The target is Jacalin-related lectin 2 from Arabidopsis thaliana.

Target sequence: MEGKIKIGPVGTDYSGKKTMVDWDEGSHNGIISQIFLSHGPTGVFSIQFQFMLDDTFFLSSCHGQNTGSMFDVILLNCPHEYITGISGEYLKSDGASGPQIRSLAFATNLNQYGPFGGSSSQSSIWNHEQQFRFKLGKFRQFSGFYGTYNASGLQNIGVYLQPTIVKPTGTRNAEETESNIVLG

Starting minibinder sequence: GYRSVPLAVPASKKALEWVEELKKEHDAKFEVFMIAPLPDGKLVYLIKITLPEGSKLEIEYNGFKIKVQ

In silico complex, binder last:
């Protein structure tokens, strides 16, 4: 059995006044092929994933409220393109309204996507924003995401990592995939 | 109630014809709601799939199975 390392989450403390819905996209064996984001000036309202495993694509549930003024897709060139980092901004609040994940950006071995959501404004009254970055090296160390949302949108987000193994006995292949399959 | 999920496919006449066939073959609704550029300049269609909550759908495009969970 392979153990995954859970990092984060970043975002608001969900022990507050609002109903939170937990979600977890860390228990599958596929790779991320598409990421869908509903967002706007106030933050990230929802995130949804498409995974690929053995010529089959799987669409996750939509995690959050698909109500943003902007909608964007990250289409990864699987299996050659994989996530190497995630970053963004979040607000720490006492259960105030609005999505607490203000922005998200994704780095891959090939491209940078985002930021999606609100701008990193230097407005003095909004200096409660906090930055975060999960930076990973090569070899698809991201193996899933998890988080919470409520009626206002995405409230926190974290990542799963595969453990890095340094035993070169051939029992583990770090980054090989069999296919260059994309839709179309 | 109903739920909607997105799907991205490369923009082409073949993709539009496939969407029309999906409308005939399935009870779910299919709608191209956006055309988006990729970093290399190629375009994708964003397709909204609307189906009853709790239902699942399996469709196929270009030899790949797509499961809406």
């Amino acid at each position: 059995m392979e153990g995954k390392i859970k990092i984060g989450p970043v975002g608001t403390d969900y022990s507050g006044k609002k109903t939170m819905v937990d979600w977890d996209e860390g228990s599958h064996n596929g790779i991320i092929s598409q990421i869908f984001l509903s967002h706007g000036p106030t933050g990230v309202f929802s995130i949804q994933f498409q995974f690929m495993l053995d010529d089959t694509f799987f669409l996750s549930s939509c995690h959050g409220q698909n109500t943003g003024s902007m909608f964007d897709v990250i289409l990864l060139n699987c299996p050659h393109e994989y996530i190497t980092g995630i970053s963004g901004e979040y607000l720490k609040s006492d259960g105030a309204s609005g999505p607490q994940i203000r922005s998200l950006a994704f780095a891959t071995n090939l491209n940078q996507y985002g930021p999606f959501g609100g701008s990193s404004s230097q407005s003095s009254i909004w200096n409660h924003e906090q930055q975060f970055r999960f930076k990973l090296g090569k070899f698809r160390q991201f193996s899933g995401f998890y988080g919470t949302y409520n009626a206002s949108g995405l409230q926190n987000i974290g990542v799963y990592l595969q453990p890095t193994i340094v035993k070169p006995t051939g029992t583990r292949n770090a980054e090989e995939t069999e296919s260059n399959i994309v839709l179309g | 109630g109903y739920r909607s999920v997105p799907l991205a496919v490369p923009a082409s006449k073949k993709a539009l014809e496939w969407v029309e066939e999906l409308k005939k073959e399935h009870d779910a609704k299919f709608e191209v709601f956006m055309i988006a550029p990729l970093p290399d300049g190629k375009l994708v269609y964003l397709i909204k799939i609307t189906l009853p909550e709790g239902s699942k759908l399996e469709i196929e495009y270009n030899g790949f199975k797509i499961k809406v969970q």

All structures and binding effects here are computed, not measured.

## Mutant 1

What does mutating binder Leu7 to His do to affinity for the target?

Prediction: It probably reduces it. Neither this first-strand mutant nor the starting design can be placed reliably on the target, so contacts offer no explanation. The mutation is dropped.

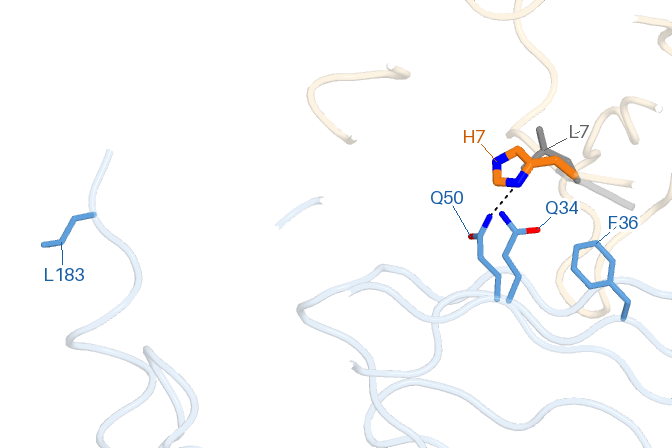
Leu7 to His, with the old side chain gray, the new one orange, and target Gln34, Phe36 and Gln50 blue. Each close-up shows one of several predicted models, with close polar atoms joined by dashes; the description keeps to bonds found in a majority of the models.

## Mutant 2

Do Pro39 to Trp and Lys67 to Leu make this a weaker binder?

Prediction: Yes, probably weaker. With these hydrophobic replacements in a loop and the fifth strand, the binder still has no dependable docking position. The starting design stays.

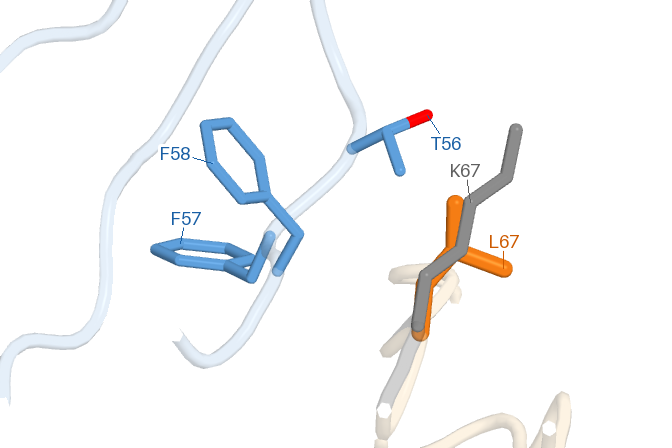
Lys67 to Leu, with target Thr56, Phe57 and Phe58.

## Mutant 3

Do the binder mutations Pro10 to Ser and Lys67 to Gly weaken the interaction?

Prediction: No, it is essentially unaffected. These first- and fifth-strand changes leave the binding mode unresolved, and neither is kept.

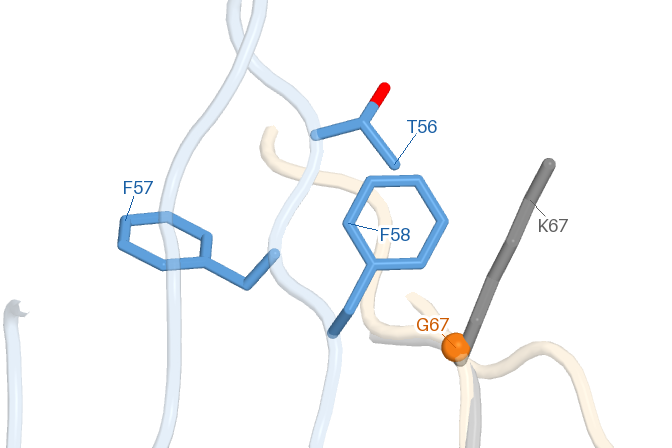
Lys67 to Gly, with target Thr56, Phe57 and Phe58.

## Mutant 4

With binder Met34 changed to Lys, is binding stronger or weaker?

Prediction: Stronger. The binder now takes a definite position, with Lys34 on its second strand hydrogen-bonding to the backbone of target Phe71. Lysine's amino group can donate a bond that methionine's side chain cannot, which may anchor the complex. This becomes the best design so far.

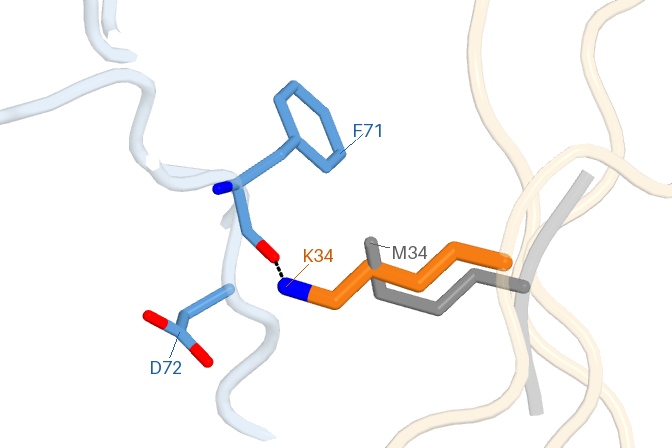
Met34 to Lys, with target Phe71 and Asp72.

## Mutant 5

How does the binder fare with Pro37 to Asn, Phe64 to Lys and Val68 to Ile?

Prediction: Binding is about unchanged. Binder position 64 still meets target Asp55 and Phe57, losing Ile181 but gaining a salt bridge to Asp55. Other losses may offset that gain, including binder Lys67's backbone hydrogen bond to target Leu59 and position 68's faint contact there. Position 37 makes no lasting contact either way. None is kept.

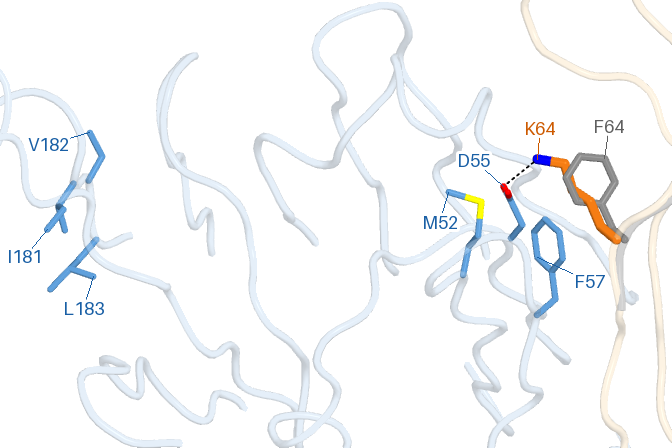
Phe64 to Lys, with target Asp55, Phe57 and Ile181.

## Mutant 6

What do the binder mutations Leu7 to Met and Ile66 to Met do to affinity?

Prediction: They reduce it. Beforehand, Leu7 grazes target Gln34, Phe36, Gln50 and Leu183, and Ile66 rests on Leu183. Afterwards, the binder's placement is uncertain. Flexible methionines may support these strands less well, though neither can be singled out. Both are discarded.

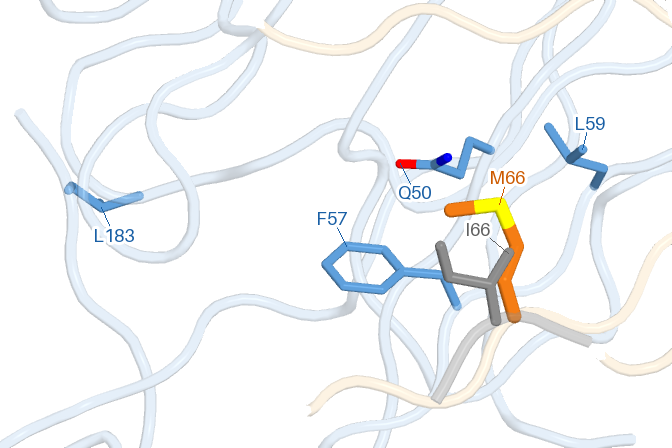
Ile66 to Met, with target Phe57, Leu59 and Leu183.

## Mutant 7

Does Val5 to Leu make this a weaker binder?

Prediction: Yes, probably. Either side chain on the binder's first strand lies against target Leu59, so the extra bulk finds no new partner, while binder Ile66 loses target Leu183. Val5 stays.

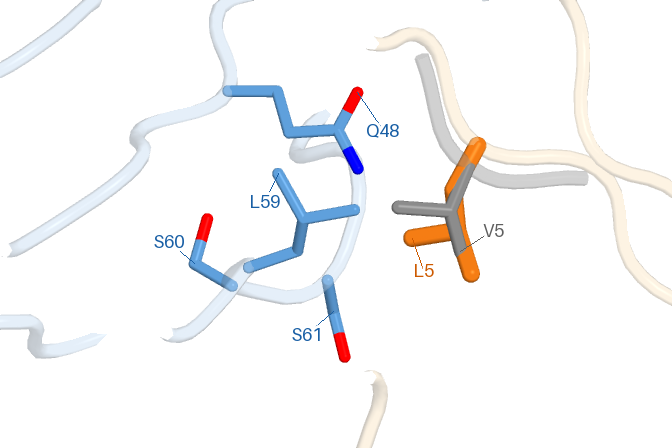
Val5 to Leu, with target Leu59, Ser60 and Ser61.

## Mutant 8

Do the binder mutations Lys34 to Met, Asn62 to Glu and Phe64 to Lys weaken the interaction?

Prediction: Yes, they weaken it. The binder no longer docks reliably. Asn62 has no regular partner to lose, whereas Phe64 contacts target Asp55, Phe57 and Ile181. Given mutant 4, removing Lys34's bond to target Phe71 is the likeliest cause, though it is not isolated here. All three are dropped.

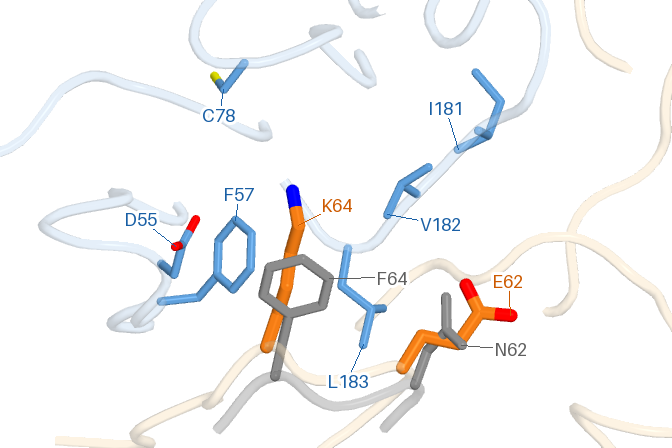
Phe64 to Lys and Asn62 to Glu, with target Asp55, Phe57 and Ile181.

## Mutant 9

With Leu7 to His, Glu31 to Lys and Leu51 to Ile in the binder, is binding stronger or weaker?

Prediction: Much stronger. Where leucine only brushes the surface, His7 hydrogen-bonds to target Gln50. Positions 31 and 51 make no persistent contact before or after. Binder Pro39 gains target Asn111 and binder Leu46 shifts from target Phe71 to Phe36, while the fifth strand loses some contacts.

His7 plausibly suits its polar partner, but the other mutations may contribute. Alone in mutant 1 it is probably unfavorable, so it may need Lys34 to position the binder first. This is now the best design so far.

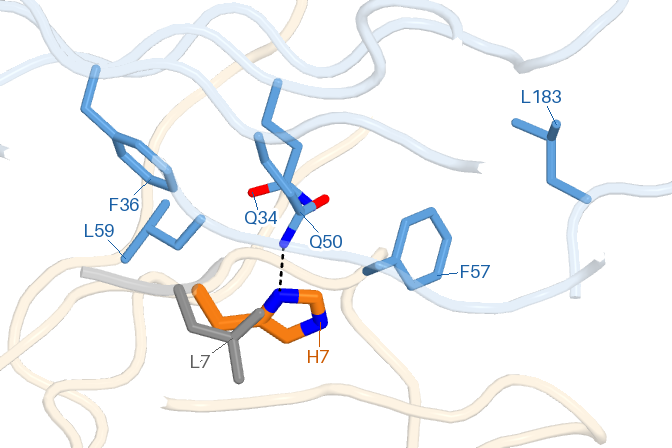
Leu7 to His, with target Gln34, Phe36 and Gln50.

## Mutant 10

How does the binder fare with Pro6 to Tyr and Phe64 to Lys?

Prediction: Binding improves. Tyr6 keeps proline's contacts with target Phe36 and Phe71, adds Gln48, and hydrogen-bonds to Asn66. Its backbone also bonds to Gln48, perhaps through the amide hydrogen that proline lacks. Binder Lys64 retains target Asp55 and Phe57 but loses Met52. The contacts point to tyrosine, although neither mutation is tested alone. Both join the best design so far.

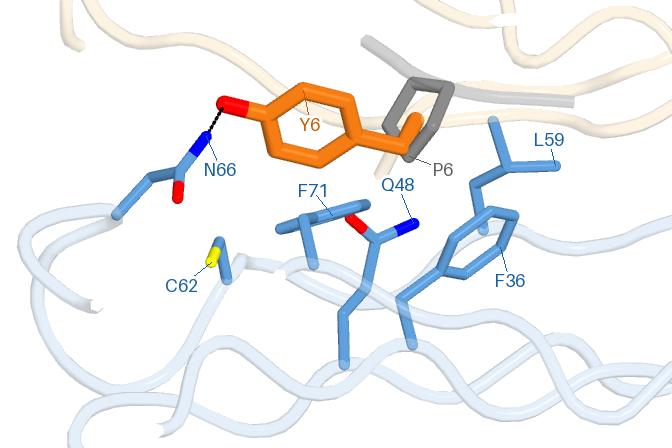
Pro6 to Tyr, with target Phe36, Gln48, Asn66 and Phe71.

## Mutant 11

What do the binder mutations Val5 to Asn, Lys64 to Leu and Val68 to Gly do to affinity?

Prediction: They reduce it sharply. Position 5 trades target Ser61 for Leu59 and a hydrogen bond to Ser60's backbone. Positions 64 and 68 keep their partners, but binder Gln69 loses its backbone bond to target Leu59. Asparagine and glycine favor strands less than valine does, which may loosen the pairing. None is kept.

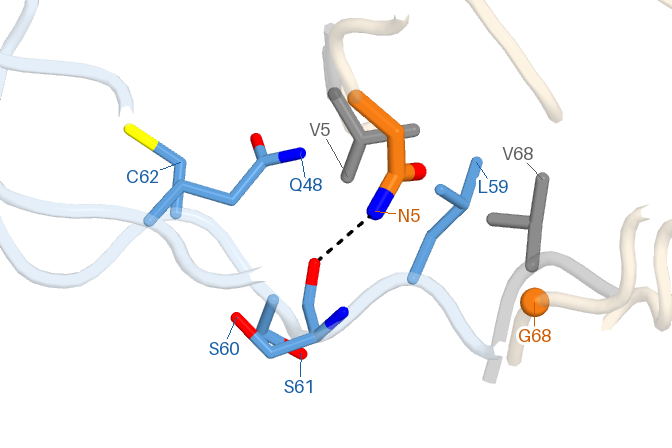
Val5 to Asn and Val68 to Gly, with target Leu59, Ser60 and Ser61.

## Mutant 12

Does Val5 to Tyr make this a weaker binder?

Prediction: Yes, a weaker binder. Tyrosine covers target Leu59 and Ser60 as well as valine's partner, Ser61. However, binder Tyr6 and Gln69 lose their hydrogen bonds to target Asn66 and Leu59, respectively, suggesting that the ring displaces its neighbors. Val5 stays.

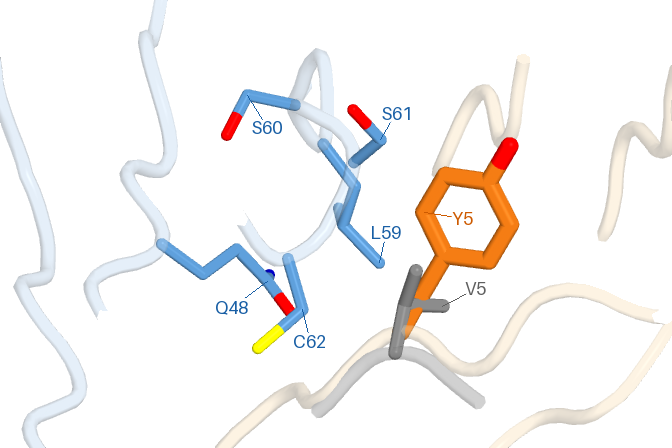
Val5 to Tyr, with target Leu59, Ser60 and Ser61.

## Mutant 13

Do the binder mutations Val44 to Leu and Lys65 to Arg weaken the interaction?

Prediction: Yes, they weaken it. Leu44 presses on target Leu75, which valine only skims. Arg65 keeps target Thr56 and Phe57 and adds a backbone bond to Asp55. Yet binder Tyr6, Ala8 and Phe33 lose packing against target Gln48, Phe36 and Phe71, respectively, which may outweigh those gains. Both mutations are dropped.

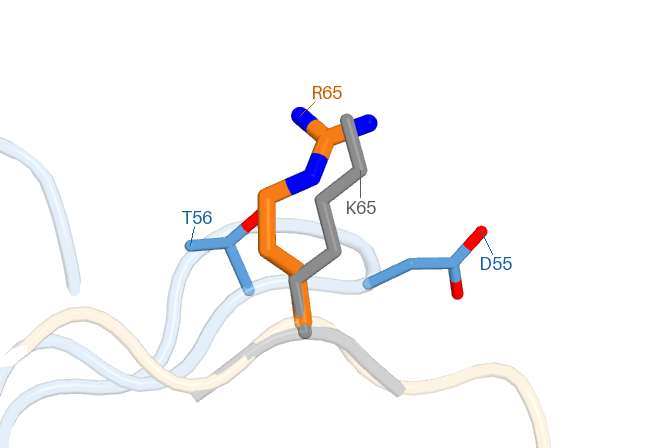
Lys65 to Arg, with target Asp55 and Thr56.

## Mutant 14

With Val68 to Trp and Gln69 to Ile in the binder, is binding stronger or weaker?

Prediction: Weaker. Position 68 exchanges a glancing contact with target Leu59 for a hydrogen bond to Ser61. Ile69 keeps the backbone bond to target Leu59 and nestles against His28, Phe58 and Leu59. Binder Val5 loses target Ser61 and binder Pro39 loses target Tyr113, but the contacts do not clearly explain the decline. Neither mutation is kept.

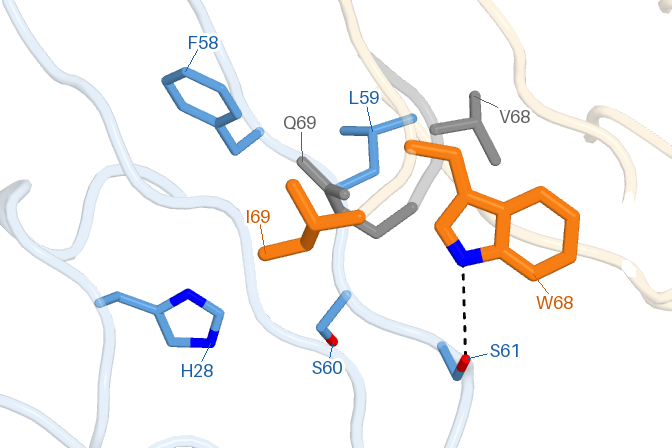
Gln69 to Ile and Val68 to Trp, with target His28, Phe58, Leu59 and Ser61.

## What the target wants

The best design overall is mutant 10, predicted to bind far better than the start. It carries Pro6 to Tyr, Leu7 to His, Glu31 to Lys, Met34 to Lys, Leu51 to Ile and Phe64 to Lys.

Final sequence: GYRSVYHAVPASKKALEWVEELKKEHDAKFKVFKIAPLPDGKLVYLIKITIPEGSKLEIEYNGKKIKVQ

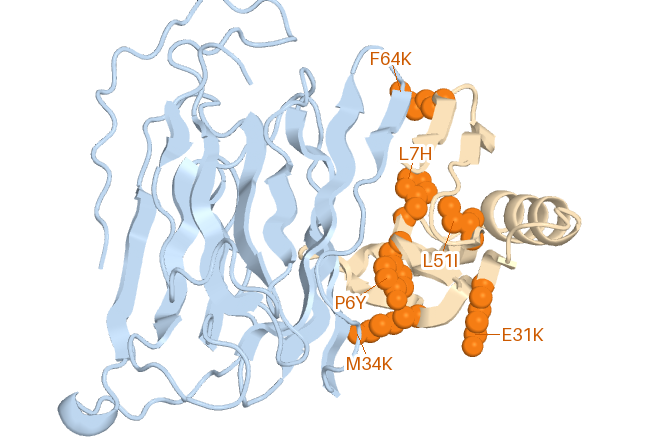
The final complex, with the target pale blue, the binder pale orange and the mutated side chains as orange spheres.

The predictions favor hydrogen-bonding side chains around a hydrophobic patch. Binder Lys34 reaches the backbone of target Phe71, and binder His7 meets target Gln50. Binder Tyr6 offers both a ring for target Phe36 and Phe71 and a hydroxyl for Asn66, with nonpolar binder Ala8, Phe33 and Leu46 completing the packing.

They also favor an intact backbone pairing of binder Lys65, Lys67 and Gln69 with target Phe57 and Leu59, supported by hydrophobic binder Ile66. Valine is preferred at binder position 5, and no mutant replacing the valines at 44 or 68 does better.

They argue against removing Lys34, enlarging position 5 or, more tentatively, putting poor strand formers at 5 and 68. Bulkier side chains often gain modelled contacts locally while existing ones disappear elsewhere.